Antibody replacements against a Sel1 repeat family protein

The starting design is an antibody Fv that lies across a largely helical face of its target, a Sel1 repeat family protein from a Gammaproteobacteria bacterium, with the heavy chain making nearly all the contact. All structures and binding effects here are predicted by computation, not measured in a laboratory.

Target sequence: MKAAEQGDAEAQFHLGLIYDLGDGVPEDNATAMHWYQKAAEQGEVRAQVNLGSMYARGDGVLKDDMAAFNWYQKAAELGFAMAQYNVGVMYDFGRGVPENEVMAVHWYQKSAKQGDFFAQWNLAVKLYNGEGVAEDKVQAYAWIDIAAERSNNSEIIDVKEIIASTLTQAEIAAAENLSIELSKTSDRKAE

Starting design: VH: QVQLVQSGAEVKKPGASVKLSCKASGYTLGYYDAHWVRQAPGQSLEWLGWIKLKKGKTQYSQKFQDRVTITRDTSARTSYMELSSLRSGDTAVYFCARSFGLKPFIELLYWGKGTLVTVSS VL: DIQMTQSPDSLAVSLGERATINCKSSQSLYNEKEKKNLLAWYQQKPGQPPKVLIYWASKRASGVPDRFSASGSGTDFTLTISSLQAADVAVYYCHQTLSSRETFGQGTKVEIK

In silico complex, binder last:
């Protein structure tokens, strides 16, 4: 409480979270946003992401995709995987920024290498189709294989089987080896 | 899991229009075309059209192209189908459906439960 | 538009016997770029939306029992149920997506004899 009023960014983030969730107080999006704003301006990445999400949804503020993009971009440049994923999505769909599939893949790659499940899935689809990146079904399989190990989602298993059906046995073996190599990088980041 | 949640049943008079919605709930990965398919009681499936969620490109059945309009709201993960100049033959269940967005087209693996539209005088 | 014609319109088969459904298109469904026939088979039970059984003419969708198989290329396609079960009573549709204007066959009703 007093640490947040004295400018402690982590305390400001936690106070914002208390009002966002209504934990011991009535839920209050405007107050949550106020404290998130203070923490975000000091570079607190979780506050930047939550503030970006509030602008994207219009919680406690009028919906504003450009403001959402700008806050996500700050967190993404600080290396936060979920922010990198969200920046990728915003480029992919042209929300708050002109649509750009090449930039979407760029940010998906950064996020996927850090173990972000949704980025790994989106990157796999982009690689399979050759959208924003040269078609590479072997690499697509490798990324979906990594994502499938972390999820019980039947949709991912279906996508993995579909991609596999377009590959030779040699290509599957190569993709499985690549999956292991990429997974070593992701595991280091997740630690 | 993705679930496709469709708007509720409609009762309309001949000459009116109807606009139906279909929202993807749960987590969604936005690389799919939204499709609309209808089925009159005891009849075959009829494809109405699709929309590419990302860029809004549409394609319509030749039979319905003068009366059907499909739109989307990407931030709401929702597609809309509007059918104008309704007649009694338009009484049907209207389904929305989606695929994964992989090439070549895989097929419509996820379907809404359907919306009954009744056109009666 | 590509016309899709199924035969027969209805079929009565004893439990455990083979059911065979044919689908013919007015033009080839072979996609040269992807080297796939863009033909699928759907099952629809009363009061339910359709369910994909087969895509790319012969690939069984996830979770579909082995008794369902399909073959064909170009303009002639076949769905086979090797040993009919009570749960297989449904209407079956073929569906083409070679054209951006998609079409369904008229359907084949499968019943227990």
């Amino acid at each position: 409480m007093k640490a947040a009023e004295q400018g402690d960014a982590e305390a400001q983030f936690h106070l914002g979270l208390i009002y966002d969730l209504g934990d011991g107080v009535p839920e209050d999006n405007a107050t949550a946003m106020h404290w998130y704003q203070k923490a975000a301006e000091q570079g607190e990445v979780r506050a930047q992401v939550n503030l970006g999400s509030m602008y994207a949804r219009g919680d406690g503020v009028l919906k504003d995709d450009m403001a959402a993009f700008n806050w996500y971009q700050k967190a993404a440049e600080l290396g936060f995987a979920m922010a990198q994923y969200n920046v990728g999505v915003m480029y992919d769909f042209g929300r708050g920024v002109p649509e750009n599939e090449v930039m979407a893949v760029h940010w998906y790659q950064k996020s996927a290498k850090q173990g972000d499940f949704f980025a790994q899935w989106n990157l796999a689809v982009k690689l399979y189709n050759g959208e924003g990146v040269a078609e590479d079904k072997v690499q697509a399989y490798a990324w979906i294989d990594i994502a499938a190990e972390r999820s019980n989602n039947s949709e991912i298993i279906d996508v993995k089987e579909i991609i596999a059906s377009t590959l030779t046995q040699a290509e599957i073996a190569a993709a499985e080896n690549l999956s292991i190599e990429l997974s070593k990088t992701s595991d280091r980041k997740a630690e | 899991q993705v679930q496709l949640v469709q708007s509720g049943a409609e009762v309309k008079k001949p000459g009116a229009s109807v606009k139906l919605s279909c929202k993807a709930s749960g987590y969604t990965l936005g690389y799919y075309d939204a499709h609309w398919v209808r089925q009159a009681p005891g009849q075959s499936l009829e494809w109405l059209g699709w929309i590419k969620l990302k860029k809004g490109k549409t394609q319509y059945s030749q039979k319905f192209q003068d009366r059907v309009t499909i739109t989307r709201d990407t931030s709401a993960r929702t597609s809309y189908m509007e059918l104008s100049s309704l007649r009694s033959g338009d009484t049907a269940v209207y389904f929305c459906a989606r695929s994964f967005g992989l090439k070549p087209f895989i097929e419509l693996l996820y379907w809404g439960k359907g919306t009954l539209v009744t056109v009666s005088s | 538009d590509i016309q899709m014609t199924q035969s027969p319109d209805s079929l009565a088969v004893s439990l455990g016997e083979r059911a065979t459904i044919n689908c013919k298109s007015s033009q080839s469904l072979y996609n040269e770029k992807e080297k796939k026939n863009l033909l699928a088979w759907y099952q629809q039970k009363p009061g339910q939306p359709p369910k994909v059984l087969i895509y790319w003419a012969s690939k069984r969708a996830s979770g579909v029992p082995d008794r369902f198989s399909a073959s064909g290329s170009g303009t002639d396609f076949t769905l086979t149920i090797s040993s009919l079960q009570a749960a297989d009573v449904a209407v079956y549709y073929c569906h083409q997506t070679l054209s951006s204007r998609e079409t369904f066959g008229q359907g084949t009703k499968v019943e227990i004899k």

Residues are numbered sequentially along each chain, not by an antibody scheme. In CDR-H1, heavy-chain Y27 and L29 rest on target F118 and W121, while heavy-chain Y31 hydrogen-bonds to target D92 and Y108. In CDR-H2, heavy-chain K54 and K55 face the acidic target patch of D92, E99 and E101. In CDR-H3, heavy-chain F100 and L102 cover a mostly nonpolar surface around target V159 and I162, and heavy-chain K103 pairs with target E131. Each mutant is built on the best design so far, the incumbent, and compared with it.

What does heavy-chain Y31S do? The calculation is indifferent to it, and the incumbent stays. The tyrosine bonds to target D92 and Y108 and lies against N122, V125 and K126, whereas serine makes no lasting contact. The contacts do not explain why so much can go at no apparent cost.

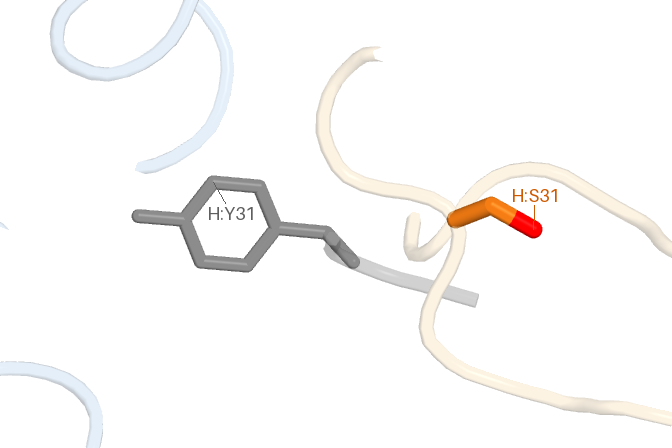
Heavy-chain Y31S with the old binder laid onto the new pose, the old side chain gray and the new orange; target residues, blue in the close-ups, are too distant to be drawn here. Dashes in these pictures mark polar contacts in a single prediction; some don't hold up in repeat predictions, and the text doesn't count them.

How does heavy-chain Y31K+I106L with light-chain Y55I fare? It comes out level and is not kept. The lysine gives up the tyrosine's hydrogen bonds but forms a salt bridge with target E131, which may compensate. Heavy-chain position 106 stays off the target, and light-chain position 55 only grazes target I162 with either residue.

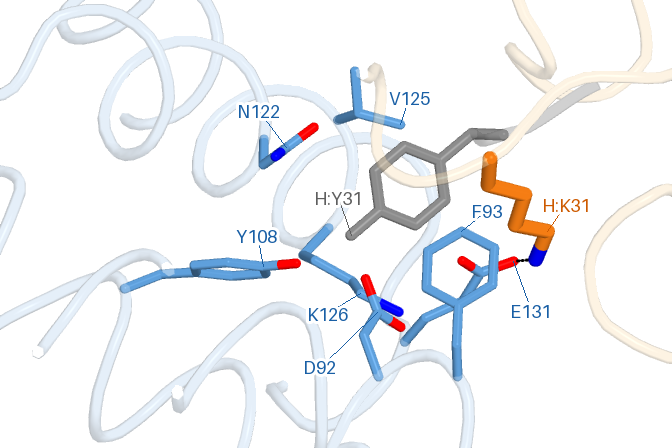
Heavy-chain Y31K with target D92, Y108, K126, E131 and neighbors.

What about heavy-chain L29G+G30L with light-chain K59N? This mutant is favored by the calculation and becomes the incumbent. Heavy-chain position 29 leaves target F118 and W121 and instead makes a backbone hydrogen bond to target E155, which also gains bonds from heavy-chain T28 and Y110. The new leucine settles on target V89 and F93, a nonpolar patch that glycine has no side chain to cover. Light-chain N59 just brushes target S165. A better-seated CDR-H1 is a plausible cause, though no replacement is tested separately.

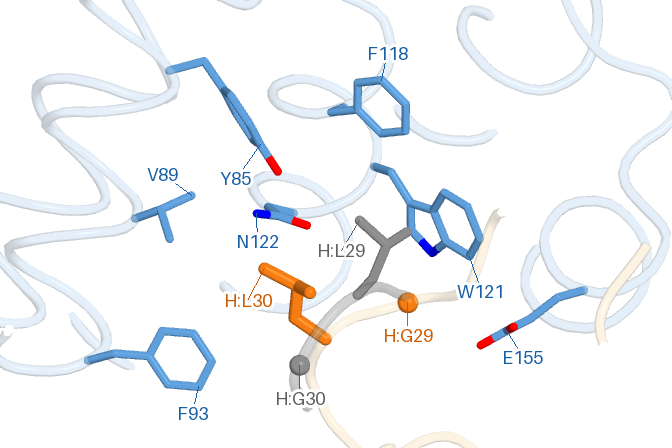
Heavy-chain L29G+G30L with target V89, F93, F118, W121, E155 and neighbors.

Does heavy-chain G101N change anything? The calculation favors it, and it is carried forward. This CDR-H3 position bonds to target N129 through its backbone both before and after, so the effect may be indirect, perhaps through loop shape. Elsewhere, heavy-chain Y27 moves from target F118 to E155, and heavy-chain T28 gains contact with target W121 and N153.

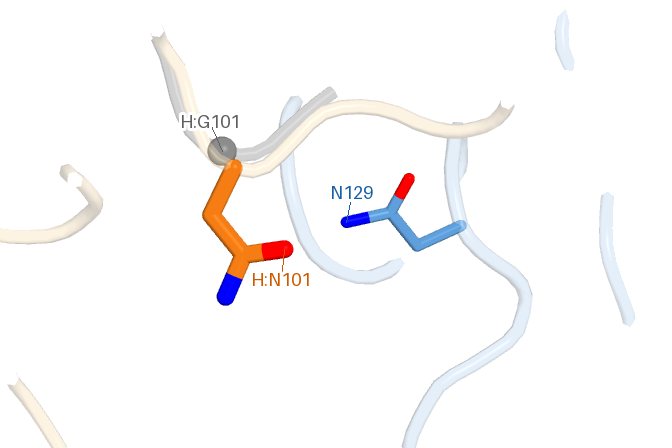
Heavy-chain G101N with target N129.

What follows from heavy-chain Y31F+Y32S+K55T+L102P? The mutant is strongly disfavored and is dropped. No reliable pose emerges, so only the old contacts can be described. In the incumbent, the tyrosines bond to target D92, Y108 and E155, the lysine pairs with target E99, and the leucine covers target V125, Y128 and I162. Disturbing these together may leave too little to position the antibody.

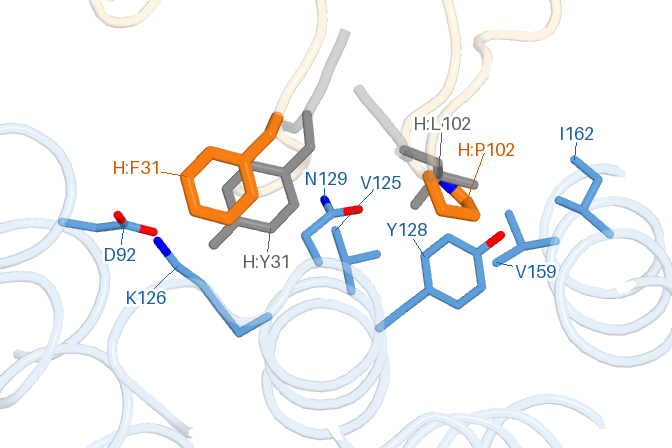
Heavy-chain Y31F+L102P with target D92, V125, Y128, I162 and neighbors.

How is light-chain N59G received? The calculation finds little difference, so the asparagine stays. Its faint contact with target S165 disappears, suggesting that this CDR-L2 position contributes little. Light-chain E34 gains a salt bridge to target K137, while light-chain S62 loses a hydrogen bond to target E161.

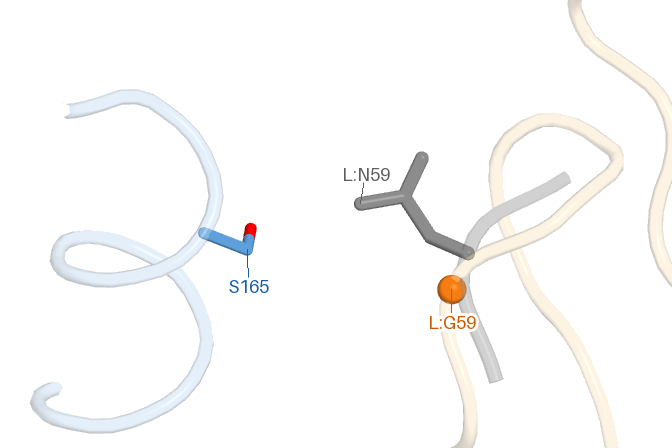
Light-chain N59G with target S165.

And heavy-chain G29S+Y31S+N101D with light-chain N59T? This combination is disfavored by the calculation and set aside. Heavy-chain S29 lacks the backbone bond to target E155, heavy-chain S31 only skims target F93, and heavy-chain Y32 also lets go of E155. The aspartate keeps the backbone bond to target N129 but brings negative charge near target E131. Either the lost bonds or the repulsion could matter. The light-chain threonine remains peripheral.

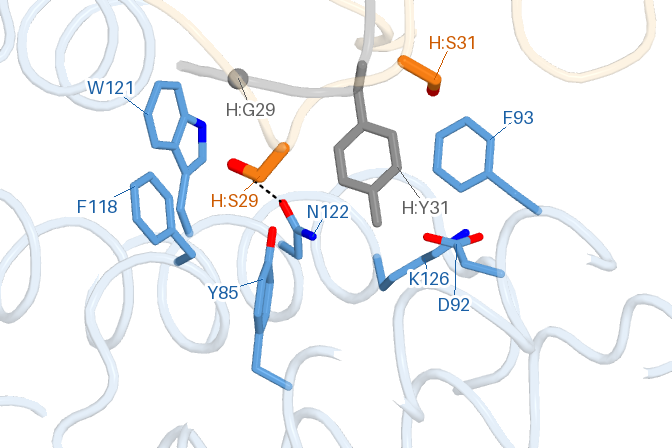
Heavy-chain Y31S+G29S with target D92, F93, W121, N122 and neighbors.

What happens with heavy-chain Y31W? The calculation disfavors it, and tyrosine is retained. Tryptophan lies against the same target residues, D92, F93, N122, V125 and K126, but makes neither hydrogen bond to D92 nor to Y108. Heavy-chain Y27 and T28 also shift. In this incumbent, aromatic bulk seems to be no substitute for a well-placed hydroxyl.

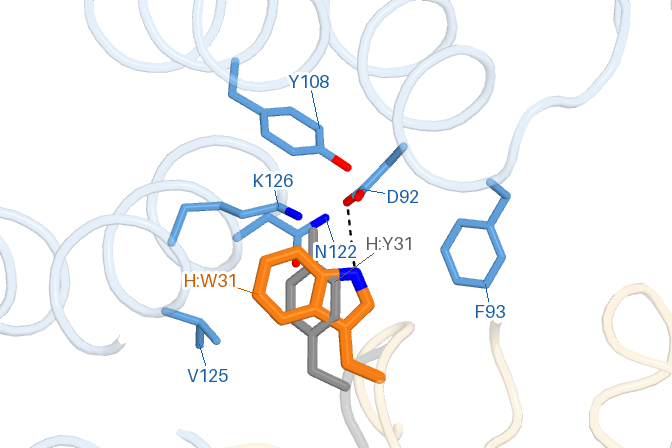
Heavy-chain Y31W with target D92, F93, Y108, N122, V125 and K126.

Where does heavy-chain Y31S+I106Q+L109N land? It is disfavored, leaving the incumbent in place. Serine again gives up the tyrosine's bonds. In CDR-H3, the isoleucine touches target I162 and the leucine touches target D158, while their polar successors hold no contact. Thinner coverage in both loops probably contributes.

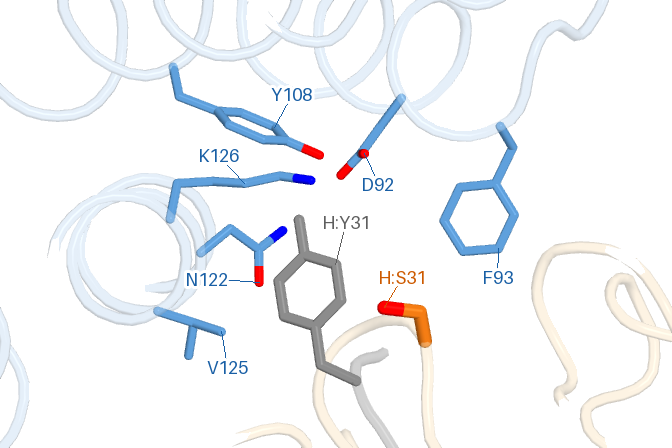
Heavy-chain Y31S with target D92, F93, Y108, N122, V125 and K126.

What comes of heavy-chain D33Y+K52N+K54H+F100H? Favored by the calculation, this mutant takes over as incumbent. Heavy-chain positions 33 and 52 have no stable target contact before or after. Heavy-chain H54 forgoes the lysine's salt bridges but hydrogen-bonds to both the side chain and backbone of target D92, stays against F93, and eases the like-charge encounter with target K126. Heavy-chain K55 now pairs with target E101 as well as E99, and the heavy-chain T74 backbone bonds to target R95. Heavy-chain H100 keeps target E155 and V159 but releases D158 and I162. Histidine may suit the mixed charges around target D92, but the gain belongs to the whole set.

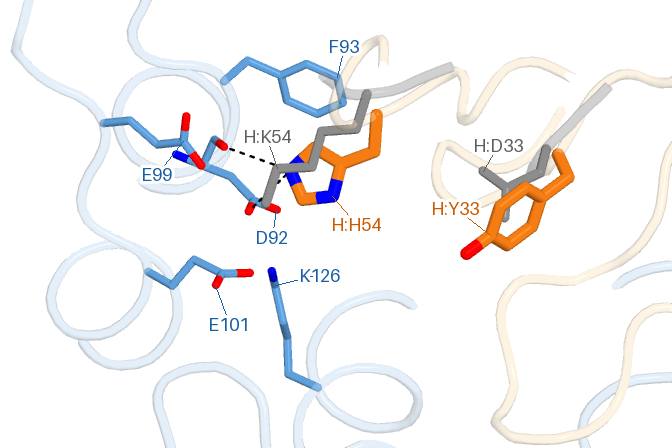
Heavy-chain K54H+D33Y with target D92, F93, E99, E101 and K126.

How does heavy-chain Y31S fare in this incumbent? It is strongly disfavored by the calculation and discarded. Serine again loses the tyrosine's contacts, but now heavy-chain L30 also leaves target V89 and F93, and heavy-chain Y32 loses its bond to target E155. The same replacement was neutral in the starting design, so the remodeled loop appears to have come to depend on the tyrosine as an anchor.

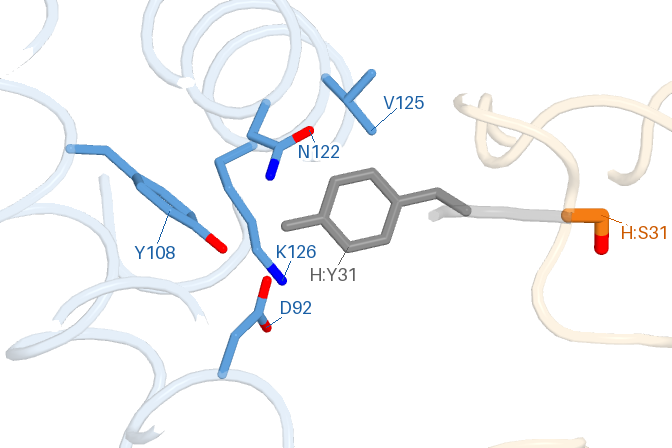
Heavy-chain Y31S with target D92, Y108, N122, V125 and K126.

What is the effect of heavy-chain K55A+L102G with light-chain S62T? The calculation heavily disfavors the mutant, which is not kept. It yields no trustworthy pose. Alanine cannot form the salt bridges to target E99 and E101, and glycine cannot cover target V125, Y128, V159 and I162. The light-chain serine was only marginally involved. Both mutants that alter heavy-chain K55 and L102 lose a dependable pose, suggesting that at least one is important.

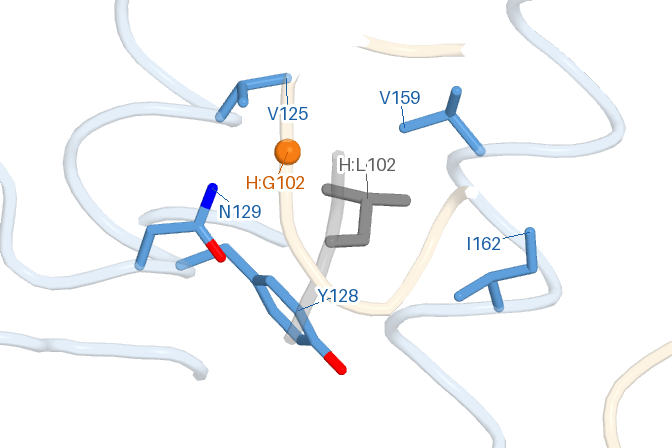
Heavy-chain L102G with target V125, Y128, N129, V159 and I162.

What of heavy-chain Y27F+Y31H+F105Y+Y110Q? It is disfavored by a wide margin, and the incumbent holds. Heavy-chain F27 actually broadens its contact, reaching target F117 and N153. The histidine bonds to target D92 and N122 but misses Y108 and K126. In CDR-H3, heavy-chain Y105 is off target I162, and heavy-chain Q110 loses both the contact with target E155 and the bond to D158. These losses presumably outweigh the gains.

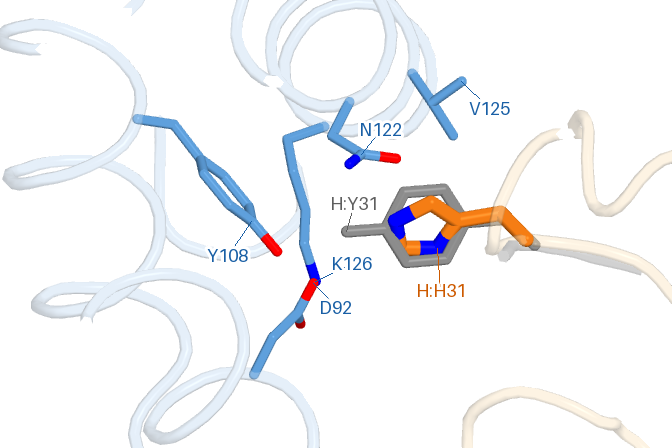
Heavy-chain Y31H with target D92, Y108, N122, V125 and K126.

How does the calculation treat heavy-chain G29S+H54V with light-chain E34R? The set is strongly disfavored and goes no further. The serine leans on target W121 without the backbone bond to E155. Valine still meets target F93 but lacks the histidine's bonds to D92, although heavy-chain K55 picks up the bond to that backbone. In CDR-L1, arginine trades a salt bridge with target K137 for one with E135 and sits near the like-charged K137. Any of these could contribute.

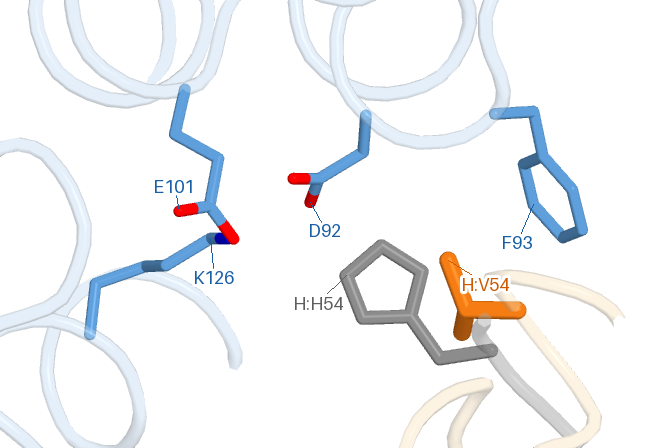
Heavy-chain H54V with target D92, F93, E101 and K126.

What does heavy-chain Y27F+G29M+Y31F bring? The calculation disfavors it, so nothing is carried forward. Heavy-chain F27 moves from target F118 and W121 to E155. Methionine reaches W121 and keeps the backbone bond to E155, so that bond does not require glycine. Heavy-chain F31 retains much of the ring contact but cannot bond to target D92 or Y108, which fits the tryptophan result without isolating the cause.

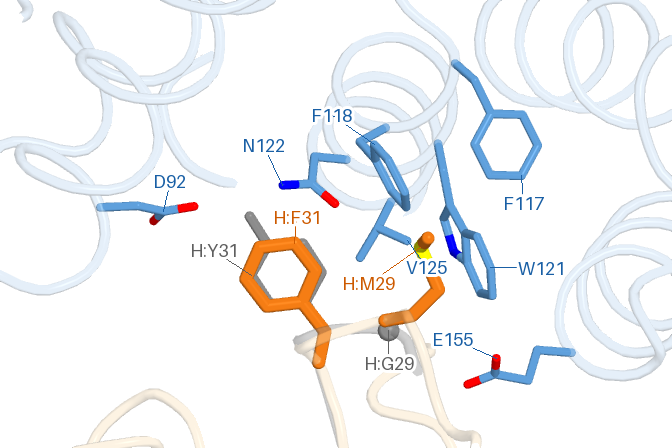
Heavy-chain Y31F+G29M with target D92, W121, N122, V125, E155 and neighbors.

Does heavy-chain L30M make a difference? The calculation treats it as about even, and leucine stays. Both side chains cover target V89 and F93, suggesting that this patch accepts either nonpolar shape.

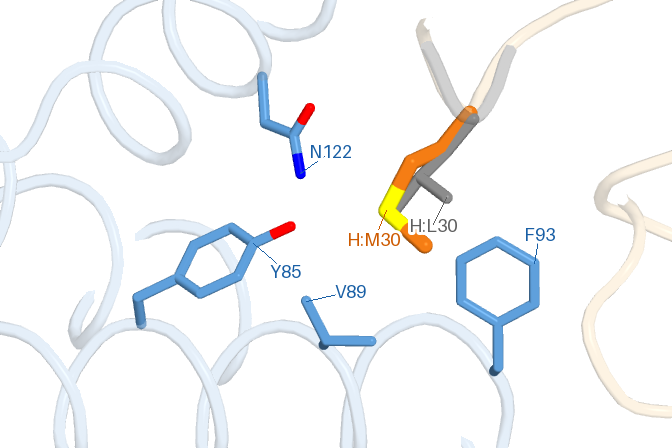
Heavy-chain L30M with target Y85, V89, F93 and N122.

The best design overall carries heavy-chain L29G+G30L+D33Y+K52N+K54H+F100H+G101N and light-chain K59N. It is strongly favored over the start by the calculation, and its interface is predicted with confidence.

Final design: VH: QVQLVQSGAEVKKPGASVKLSCKASGYTGLYYYAHWVRQAPGQSLEWLGWINLHKGKTQYSQKFQDRVTITRDTSARTSYMELSSLRSGDTAVYFCARSHNLKPFIELLYWGKGTLVTVSS VL: DIQMTQSPDSLAVSLGERATINCKSSQSLYNEKEKKNLLAWYQQKPGQPPKVLIYWASNRASGVPDRFSASGSGTDFTLTISSLQAADVAVYYCHQTLSSRETFGQGTKVEIK

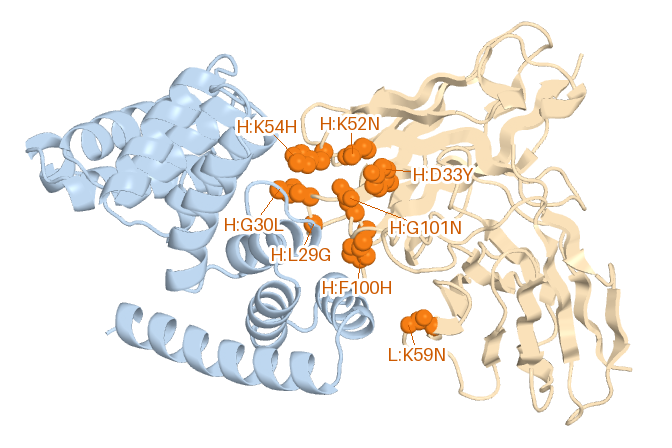
The whole final complex, with the target pale blue, the binder pale orange and side chains that differ from the start as orange spheres.

Against this target, the predictions favor a CDR-H1 with tyrosine at heavy-chain position 31 bonding to target D92 and Y108, leucine or methionine at position 30 over target V89 and F93, and hydrogen bonds from the surrounding loop to target E155. They favor asparagine over glycine at heavy-chain position 101. On evidence from combined replacements, they also favor a hydrogen-bonding heavy-chain H54 at target D92, a positive heavy-chain K55 at target E99 and E101, and a nonpolar heavy-chain L102 over target V125, Y128, V159 and I162, with heavy-chain F105 and Y110 extending the coverage.

The predictions argue against replacing heavy-chain Y31 once its loop is remodeled, and against changing heavy-chain K55 and L102 together. More tentatively, they discourage serine at heavy-chain position 29, thinning the CDR-H3 contacts along target E155 to I162, and placing like charges beside target E131 or K137.